# Designing a minibinder for nitrile hydratase subunit beta

The target is nitrile hydratase subunit beta from Lentzea tibetensis, possibly a single domain of it.

Target sequence: MFQVGDRVRTSAAAVPHHTRLPAYARGCAGTVVGVEGRWPLADARAQGAVVVQPVYTVRFSASELFGAGSHSVTLSMWEEYLT

Starting minibinder: MKIVKFLEEKLGFKVKLYPEEDYIKLEVFDGEMDDENKLGTIIIKDGEADIVDFENTNVVKEIIKFLDQ

Predicted complex (target, then binder):
């Protein structure tokens, strides 16, 4: 369970099936900037299951994602993707 | 805006612009401007951009490359 202001890290694992974690954001540190509520995890739905998790709004710096830049990238992340 | 021209002319996307009091929101579409074709949102505030909900790595890289010029 996370809250706004928390520093989090996304899963670095390669995901060969459908996930909502874009490849460019794997294994990256970001900051929780919002809590979006609980939503069904898309990965479980592909297996015919309904698994509900908290979803967070997470902001990453472009330098963290790509090595350079002063801009940011913001994504919606299921709790399972974060540590 | 140079970023809107870039998105429309170089990348071939359609852009819906929402000027607000202290930021600009751009909604970016690949095709018709409806939810099914939406790629993501760009928020521009105080000379900085926030690239929101884009899934395609190459699109994000092109946008950041343009912004860093």
């Amino acid at each position: 369970m996370f809250q706004v202001g928390d520093r989090v890290r996304t899963s670095a694992a390669a995901v060969p099936h459908h996930t909502r974690l874009p490849a460019y954001a794997r294994g990256c540190a970001g900051t929780v900037v919002g809590v979006e509520g609980r939503w069904p995890l898309a990965d479980a739905r592909a297996q015919g299951a309904v698994v509900v998790q908290p979803v967070y709004t997470v902001r990453f710096s472009a330098s963290e994602l790509f090595g350079a830049g002063s801009h940011s990238v913001t994504l919606s992340m299921w709790e399972e993707y974060l540590t | 805006m140079k970023i809107v021209k870039f998105l429309e002319e170089k990348l071939g996307f359609k852009v819906k612009l929402y000027p607000e009091e202290d930021y600009i929101k751009l909604e970016v579409f690949d095709g018709e401007m409806d939810d099914e074709n939406k790629l993501g949102t760009i928020i521009i505030k105080d000379g900085e951009a926030d690239i929101v909900d884009f899934e395609n790595t190459n699109v994000v890289k092109e946008i950041i490359k343009f912004l860093d010029q």

All structures and binding effects here were computed, and only experiments could confirm them.

## The binder's fourth strand and its surroundings

The first variant carried I51->W. Binder I51, in the fourth strand, made backbone hydrogen bonds with target S72 and T74 and rested its side chain on V73. On a quick pass, the mutation was predicted to hurt binding severely. The model could no longer place the binder reliably, probably because tryptophan was too bulky to fit where the two strands paired. The starting design remained the running best.

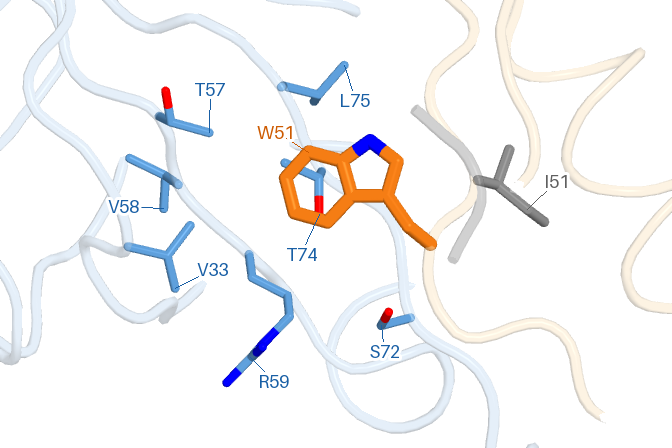
I51->W laid onto the earlier design's pose near target S72, T74 and L75, with the old side chain gray, the new one orange and target residues blue. Only one of the repeated predictions is pictured each time, with dashes for its possible hydrogen bonds; only those that persist from model to model count as bonds in the text.

Next came E48->K with L67->I. Binder E48, on the same strand, grazed target H71, while L67, in the second helix, lay against it. Our model estimated that the pair diminished binding, and both were dropped. The new residues touched H71 much as the old ones had, so the contacts did not explain the loss.

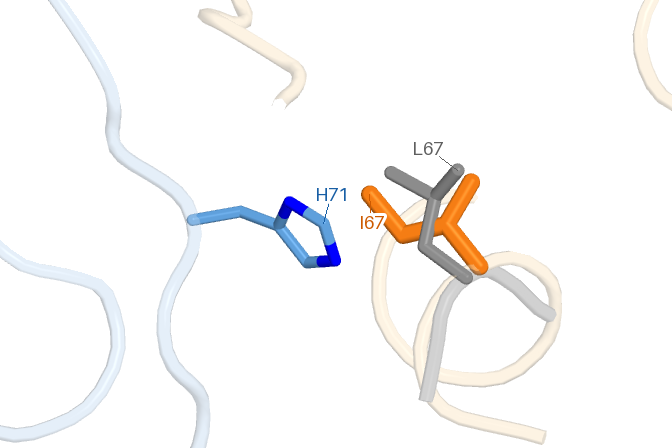
L67->I beside target H71.

E48->L changed only the glutamate that skimmed target H71. In our computational screen, it was predicted to strengthen binding, and it became the running best. The leucine settled against target S70, suggesting that a nonpolar side chain could cover this loop where a charged one had stayed mostly in water.

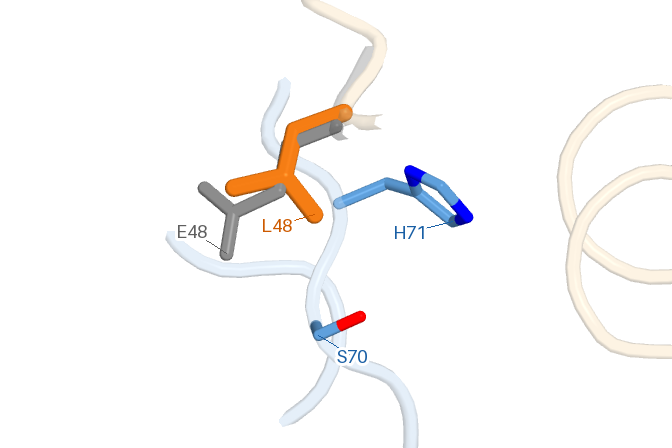
E48->L with target S70 and H71.

D22->N altered a binder loop residue with no consistent target contact. The variant behaved in the model as roughly equivalent to the running best and was not kept. The asparagine also stayed clear of the target, which probably explained why removing the charge mattered so little.

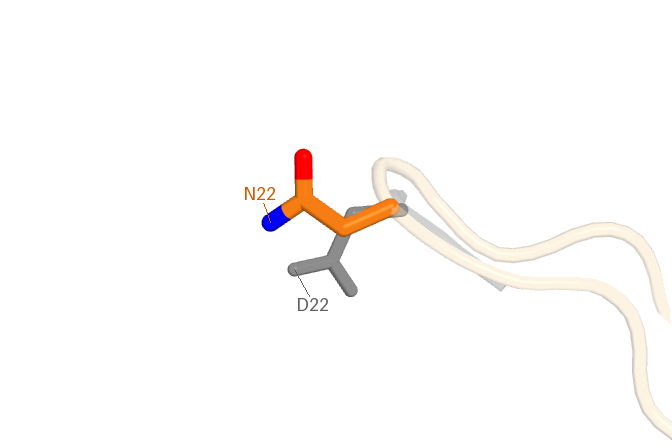
D22->N, with no target residue near enough to be drawn.

V52->Y and D53->M were made where the binder's strand ran into a loop. V52 lightly touched target T74, and D53 shared a backbone hydrogen bond with it. Predicted binding fell sharply, and the pair was discarded. Y52 leaned on T74 and binder D68 gained a hydrogen bond to target H71, but M53 only brushed T74 and L75. The backbone bond at 53 vanished, as did one from binder D50 to the T74 backbone, so the strand pairing may have frayed.

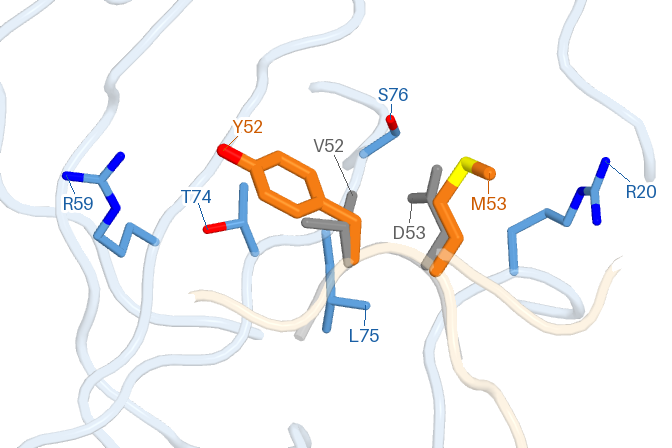
V52->Y and D53->M near target R20, T74, L75 and S76.

A49->R enlarged a binder strand residue that sat against target H71, hydrogen-bonded to it through the backbone, and paired with S72. Our model estimated that this greatly diminished binding, so alanine stayed. R49 still touched H71 and paired with S72, but its hydrogen bond to H71 was gone. Binder L67 gained such a bond, while L48 left target S70. The long side chain probably displaced the target loop.

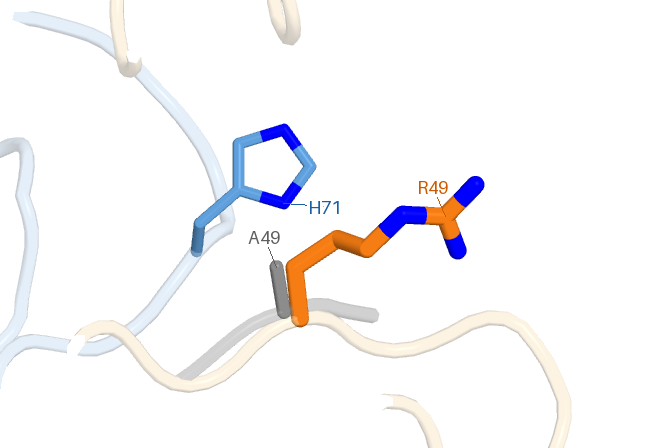
A49->R beside target H71.

## The binder's loop and second helix

E55->M was combined with D68->L. Binder E55 had formed a salt bridge with target R20 in the starting model, but in the running best it only grazed P22 and Y24. Binder D68, near the helix's end, skimmed the target loop from A68 to H71. The pair was predicted to strengthen binding and joined E48->L in the new running best.

M55 lay across target R20 and P22, and L68 met target A68. Binder T57 gained a hydrogen bond to the target Y24 backbone, although binder I64 lost touch with target A62. Trading loosely engaged acids for nonpolar contacts plausibly helped, but neither mutation could be credited alone.

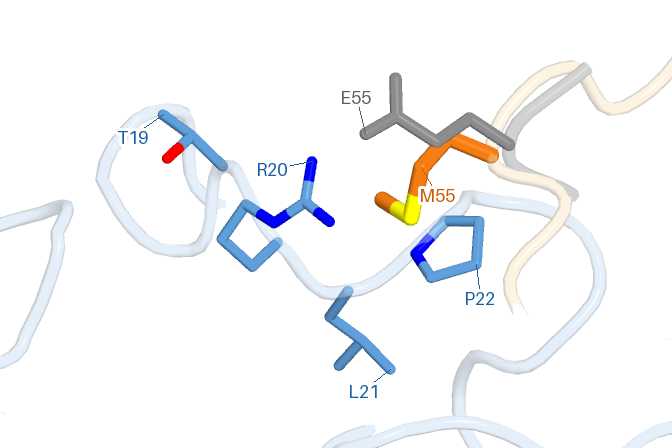
E55->M with target T19, R20, L21 and P22.

F54->K changed a binder loop residue whose hydrogen bond to target Y24 involved the backbone. The variant behaved in the model as a badly compromised binder and was rejected. K54 lost that bond and only brushed target R20. Binder M55 left R20 and P22, and T57 lost its bond to Y24, despite gains for binder D53 on target L75 and binder I64 on target A62. The phenylalanine ring may have held the loop in shape.

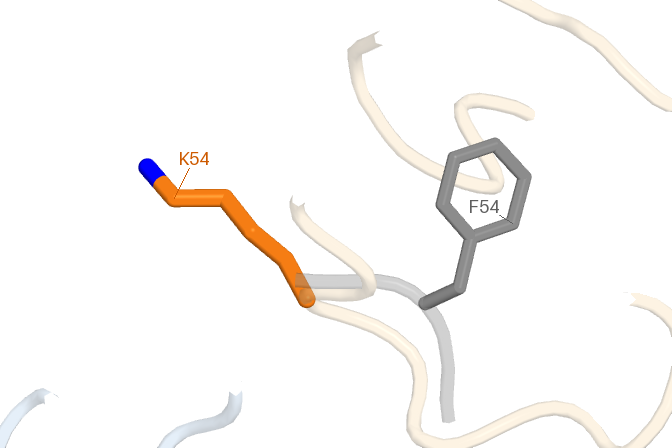
F54->K with the old binder laid onto the new pose and no target residue near enough to be drawn.

L67->P replaced the binder leucine resting on target H71. A quick pass predicted serious harm to binding, so it was not kept. P67 made no lasting contact, and H71 instead met binder I51, I64 and F66. Binder L48 left target S70, while A49 and T57 lost hydrogen bonds to target H71 and Y24, respectively. Proline probably both distorted the helix and removed the support for H71.

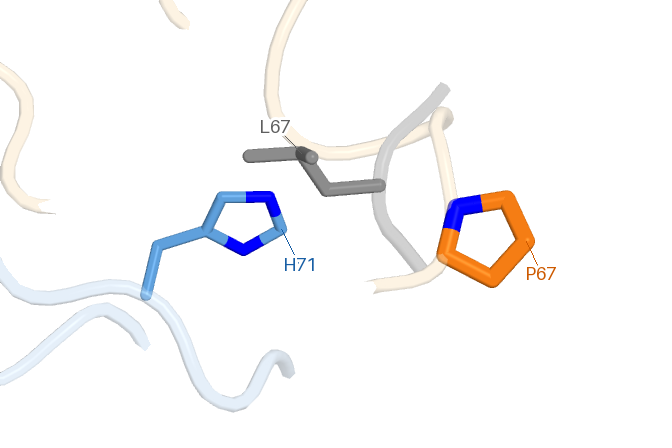
L67->P near target H71.

I51->Q came with M55->I, altering the binder residues that covered target V73 and the R20 and P22 patch. Our model estimated that binding was greatly diminished, and both were dropped. No dependable arrangement of the complex emerged. A polar amide against V73 was a plausible cause, though the branched isoleucine in the loop could also have contributed.

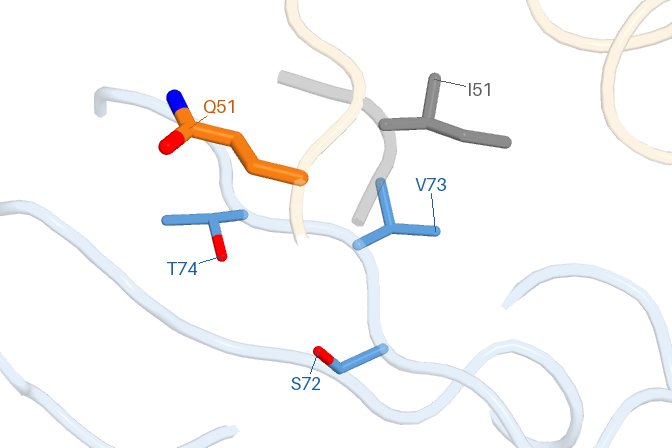
I51->Q with target S72, V73 and T74.

D50->E was paired with M55->F. Binder D50 hydrogen-bonded to target S72 and T74, and M55 covered R20 and P22. In our screen, the pair was predicted to weaken binding and was set aside. E50 formed a salt bridge with target R59 and held T74, but lost S72. F55 kept the methionine's partners, and binder D53 gained a bond to the target S76 backbone. The longer acid may have overshot S72, though the phenylalanine's share was unknown.

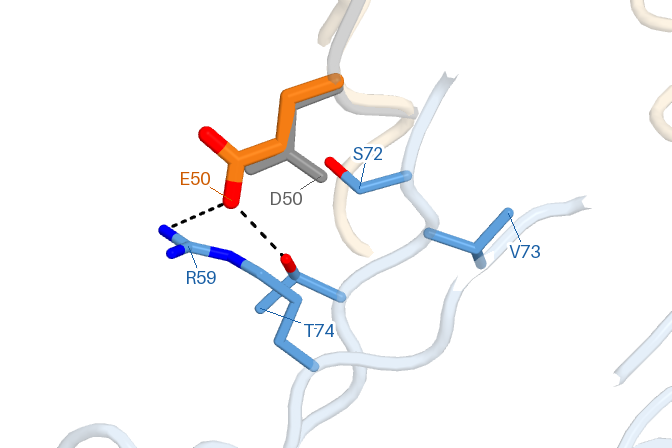
D50->E with target R59, S72, V73 and T74.

M55->L changed only the binder side chain lying across target R20 and P22. The variant behaved as a near equivalent of the running best in the model, so methionine stayed. Leucine kept P22 but gave up R20, suggesting that the proline contact mattered more.

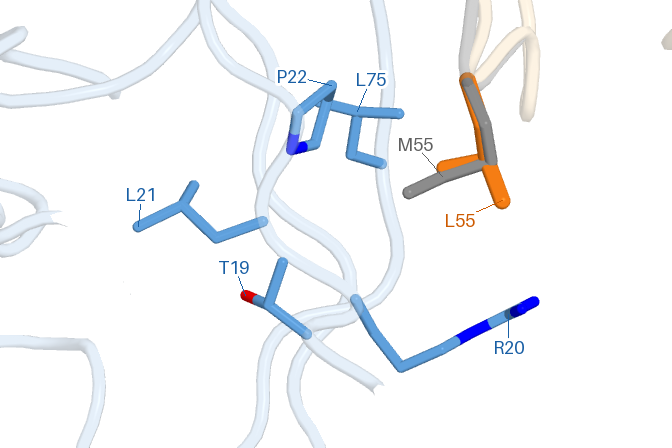
M55->L near target R20, L21, P22 and L75.

## Around the target's loop and strand from A68 to T74

L48->Y and L68->G replaced the binder leucines touching target S70 and A68, respectively. On a quick pass, the pair seemed to hurt predicted binding and was discarded. Y48 only skimmed S70 and H71, and G68 had no stable contact, although binder I64 regained target A62. Losing either nonpolar contact could have been responsible, and glycine may also have loosened the helix.

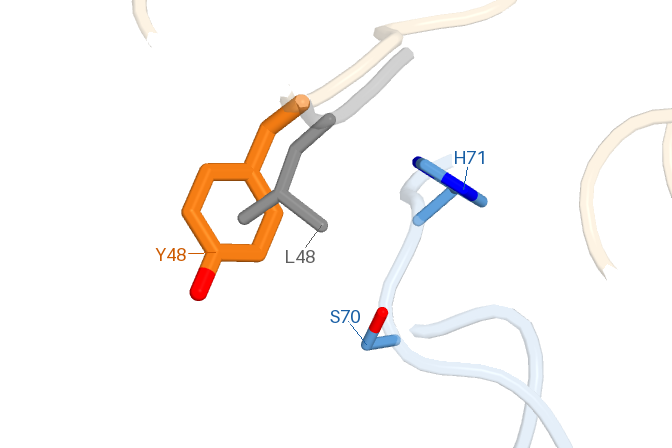
L48->Y with target S70 and H71.

L67->M substituted another nonpolar residue for the binder leucine against target H71. Our model estimated that it diminished binding sharply, and leucine was retained. Methionine still reached H71, but binder A49 lost its hydrogen bond to that histidine and L48 left target S70. Leucine's particular shape probably positioned H71 for the neighboring contacts.

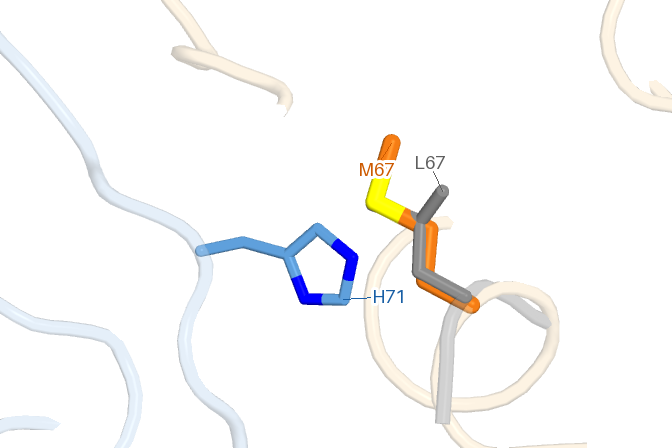
L67->M beside target H71.

I51->L was tested with I64->M. Binder I51 rested on target V73, and helix residue I64 on target F66. The pair was predicted to leave binding about unchanged and was not adopted. L51 preserved the strand pairing and the V73 contact, while M64 reached target A62, F66 and H71. Binder D50 moved against target S72, but K61 left F66. Both sites appeared to tolerate similar-sized nonpolar residues, unless opposing effects had canceled.

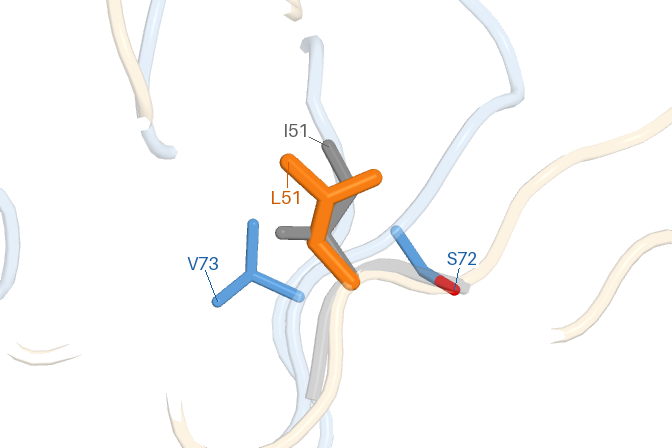
I51->L with target S72 and V73.

I51->F and L67->N changed the binder's contacts with target V73 and H71. The variant behaved in the model as a severely compromised binder and was rejected. F51 kept its pairing and V73 contact, but N67 disengaged. Binder F51 and I64 now touched H71, and D50 lay against target S72. Binder L48 and L68 lost their partners, and A49 its bond to H71. This resembled the damage from L67->P and L67->M, pointing toward position 67 without clearing the phenylalanine.

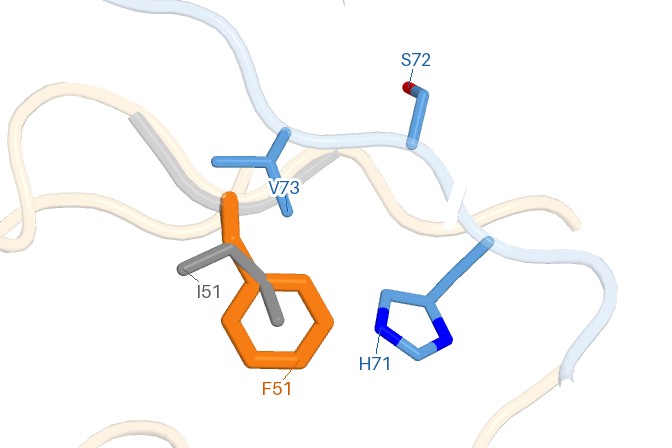
I51->F with target H71, S72 and V73.

D50->L replaced the binder aspartate that hydrogen-bonded to target S72 and T74. A quick pass predicted a large loss of binding, so it was dropped. The model found no convincing way to dock the variant. Leucine's side chain cannot accept hydrogen bonds, which probably left the two target hydroxyls without a partner.

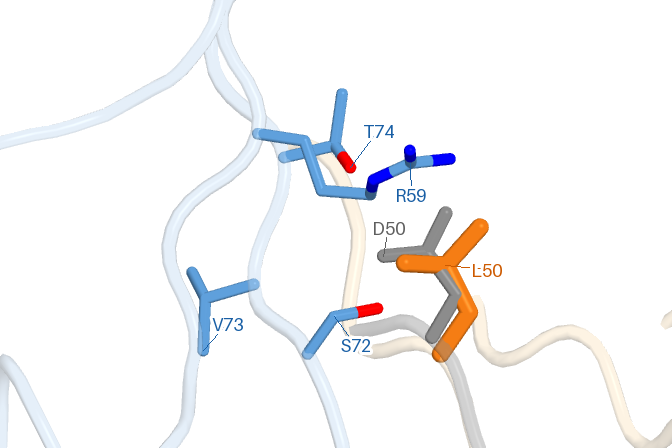
D50->L laid onto the earlier design's pose near target R59, S72, V73 and T74.

A49->Q altered the binder alanine whose backbone bonded to target H71 and S72. Our model estimated that binding was greatly diminished, and alanine again stayed. Q49 pressed on H71 and still paired with S72, but the H71 hydrogen bond and binder L48's contact with target S70 disappeared. A neutral residue had repeated arginine's effect, implicating size more than charge.

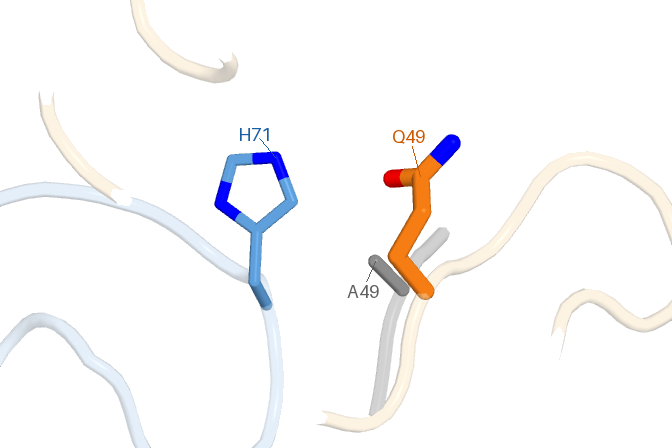
A49->Q beside target H71.

## The aromatic patch at target Y24 and F66

T57->F changed a binder helix residue that lay against target Y24 and hydrogen-bonded to its backbone. In our screen, it was predicted to weaken binding and was not kept. F57 touched target Y24 and F66, but the hydrogen bond was lost and binder K61 left F66. The extra aromatic contact apparently did not make up for those losses.

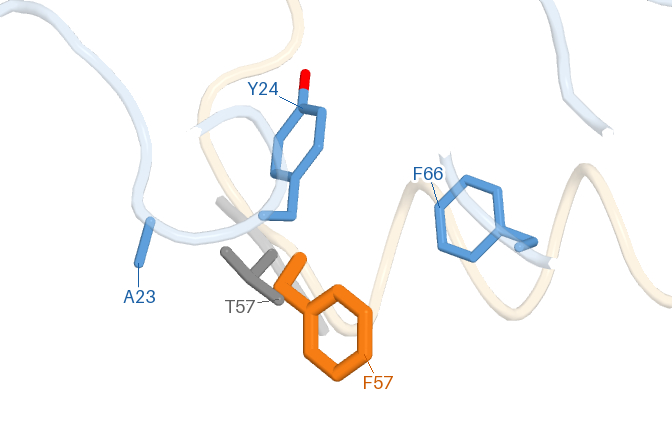
T57->F with target A23, Y24 and F66.

## What this target wants from a binder

The best design carried E48->L, E55->M and D68->L. It was predicted to bind far better than the start, with a confidently modelled interface.

Final sequence: MKIVKFLEEKLGFKVKLYPEEDYIKLEVFDGEMDDENKLGTIIIKDGLADIVDFMNTNVVKEIIKFLLQ

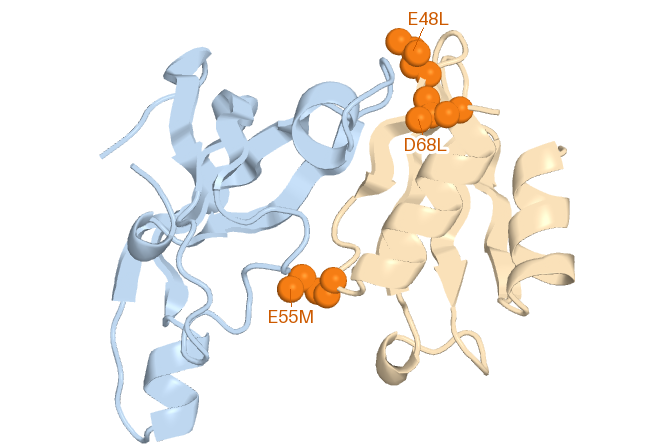
The final complex, with the target pale blue, the binder pale orange and the side chains changed from the start as orange spheres.

The predictions favored a binder strand paired with target S72 to T74 through the backbones of positions 49, 51 and 53. They preferred a small alanine at 49, an aspartate at 50 for the target's hydroxyls, and a medium aliphatic residue at 51 against target V73.

Beside that strand, they favored leucine at binder 67 against target H71 and leucine at 48 against target S70. Methionine or leucine at 55 covered target P22, and leucine at 68 met target A68, although these two gains were never separated. Binder F54 and T57 were best kept for their bonds to target Y24, while binder V60, K61 and I64 covered target F66.

The predictions argued against long side chains at binder 49, a nonpolar residue at 50, tryptophan at 51, lysine at 54, a large ring at 57 and even conservative changes at 67. New contacts generally failed to improve predicted binding when they came at the cost of the existing hydrogen bonds.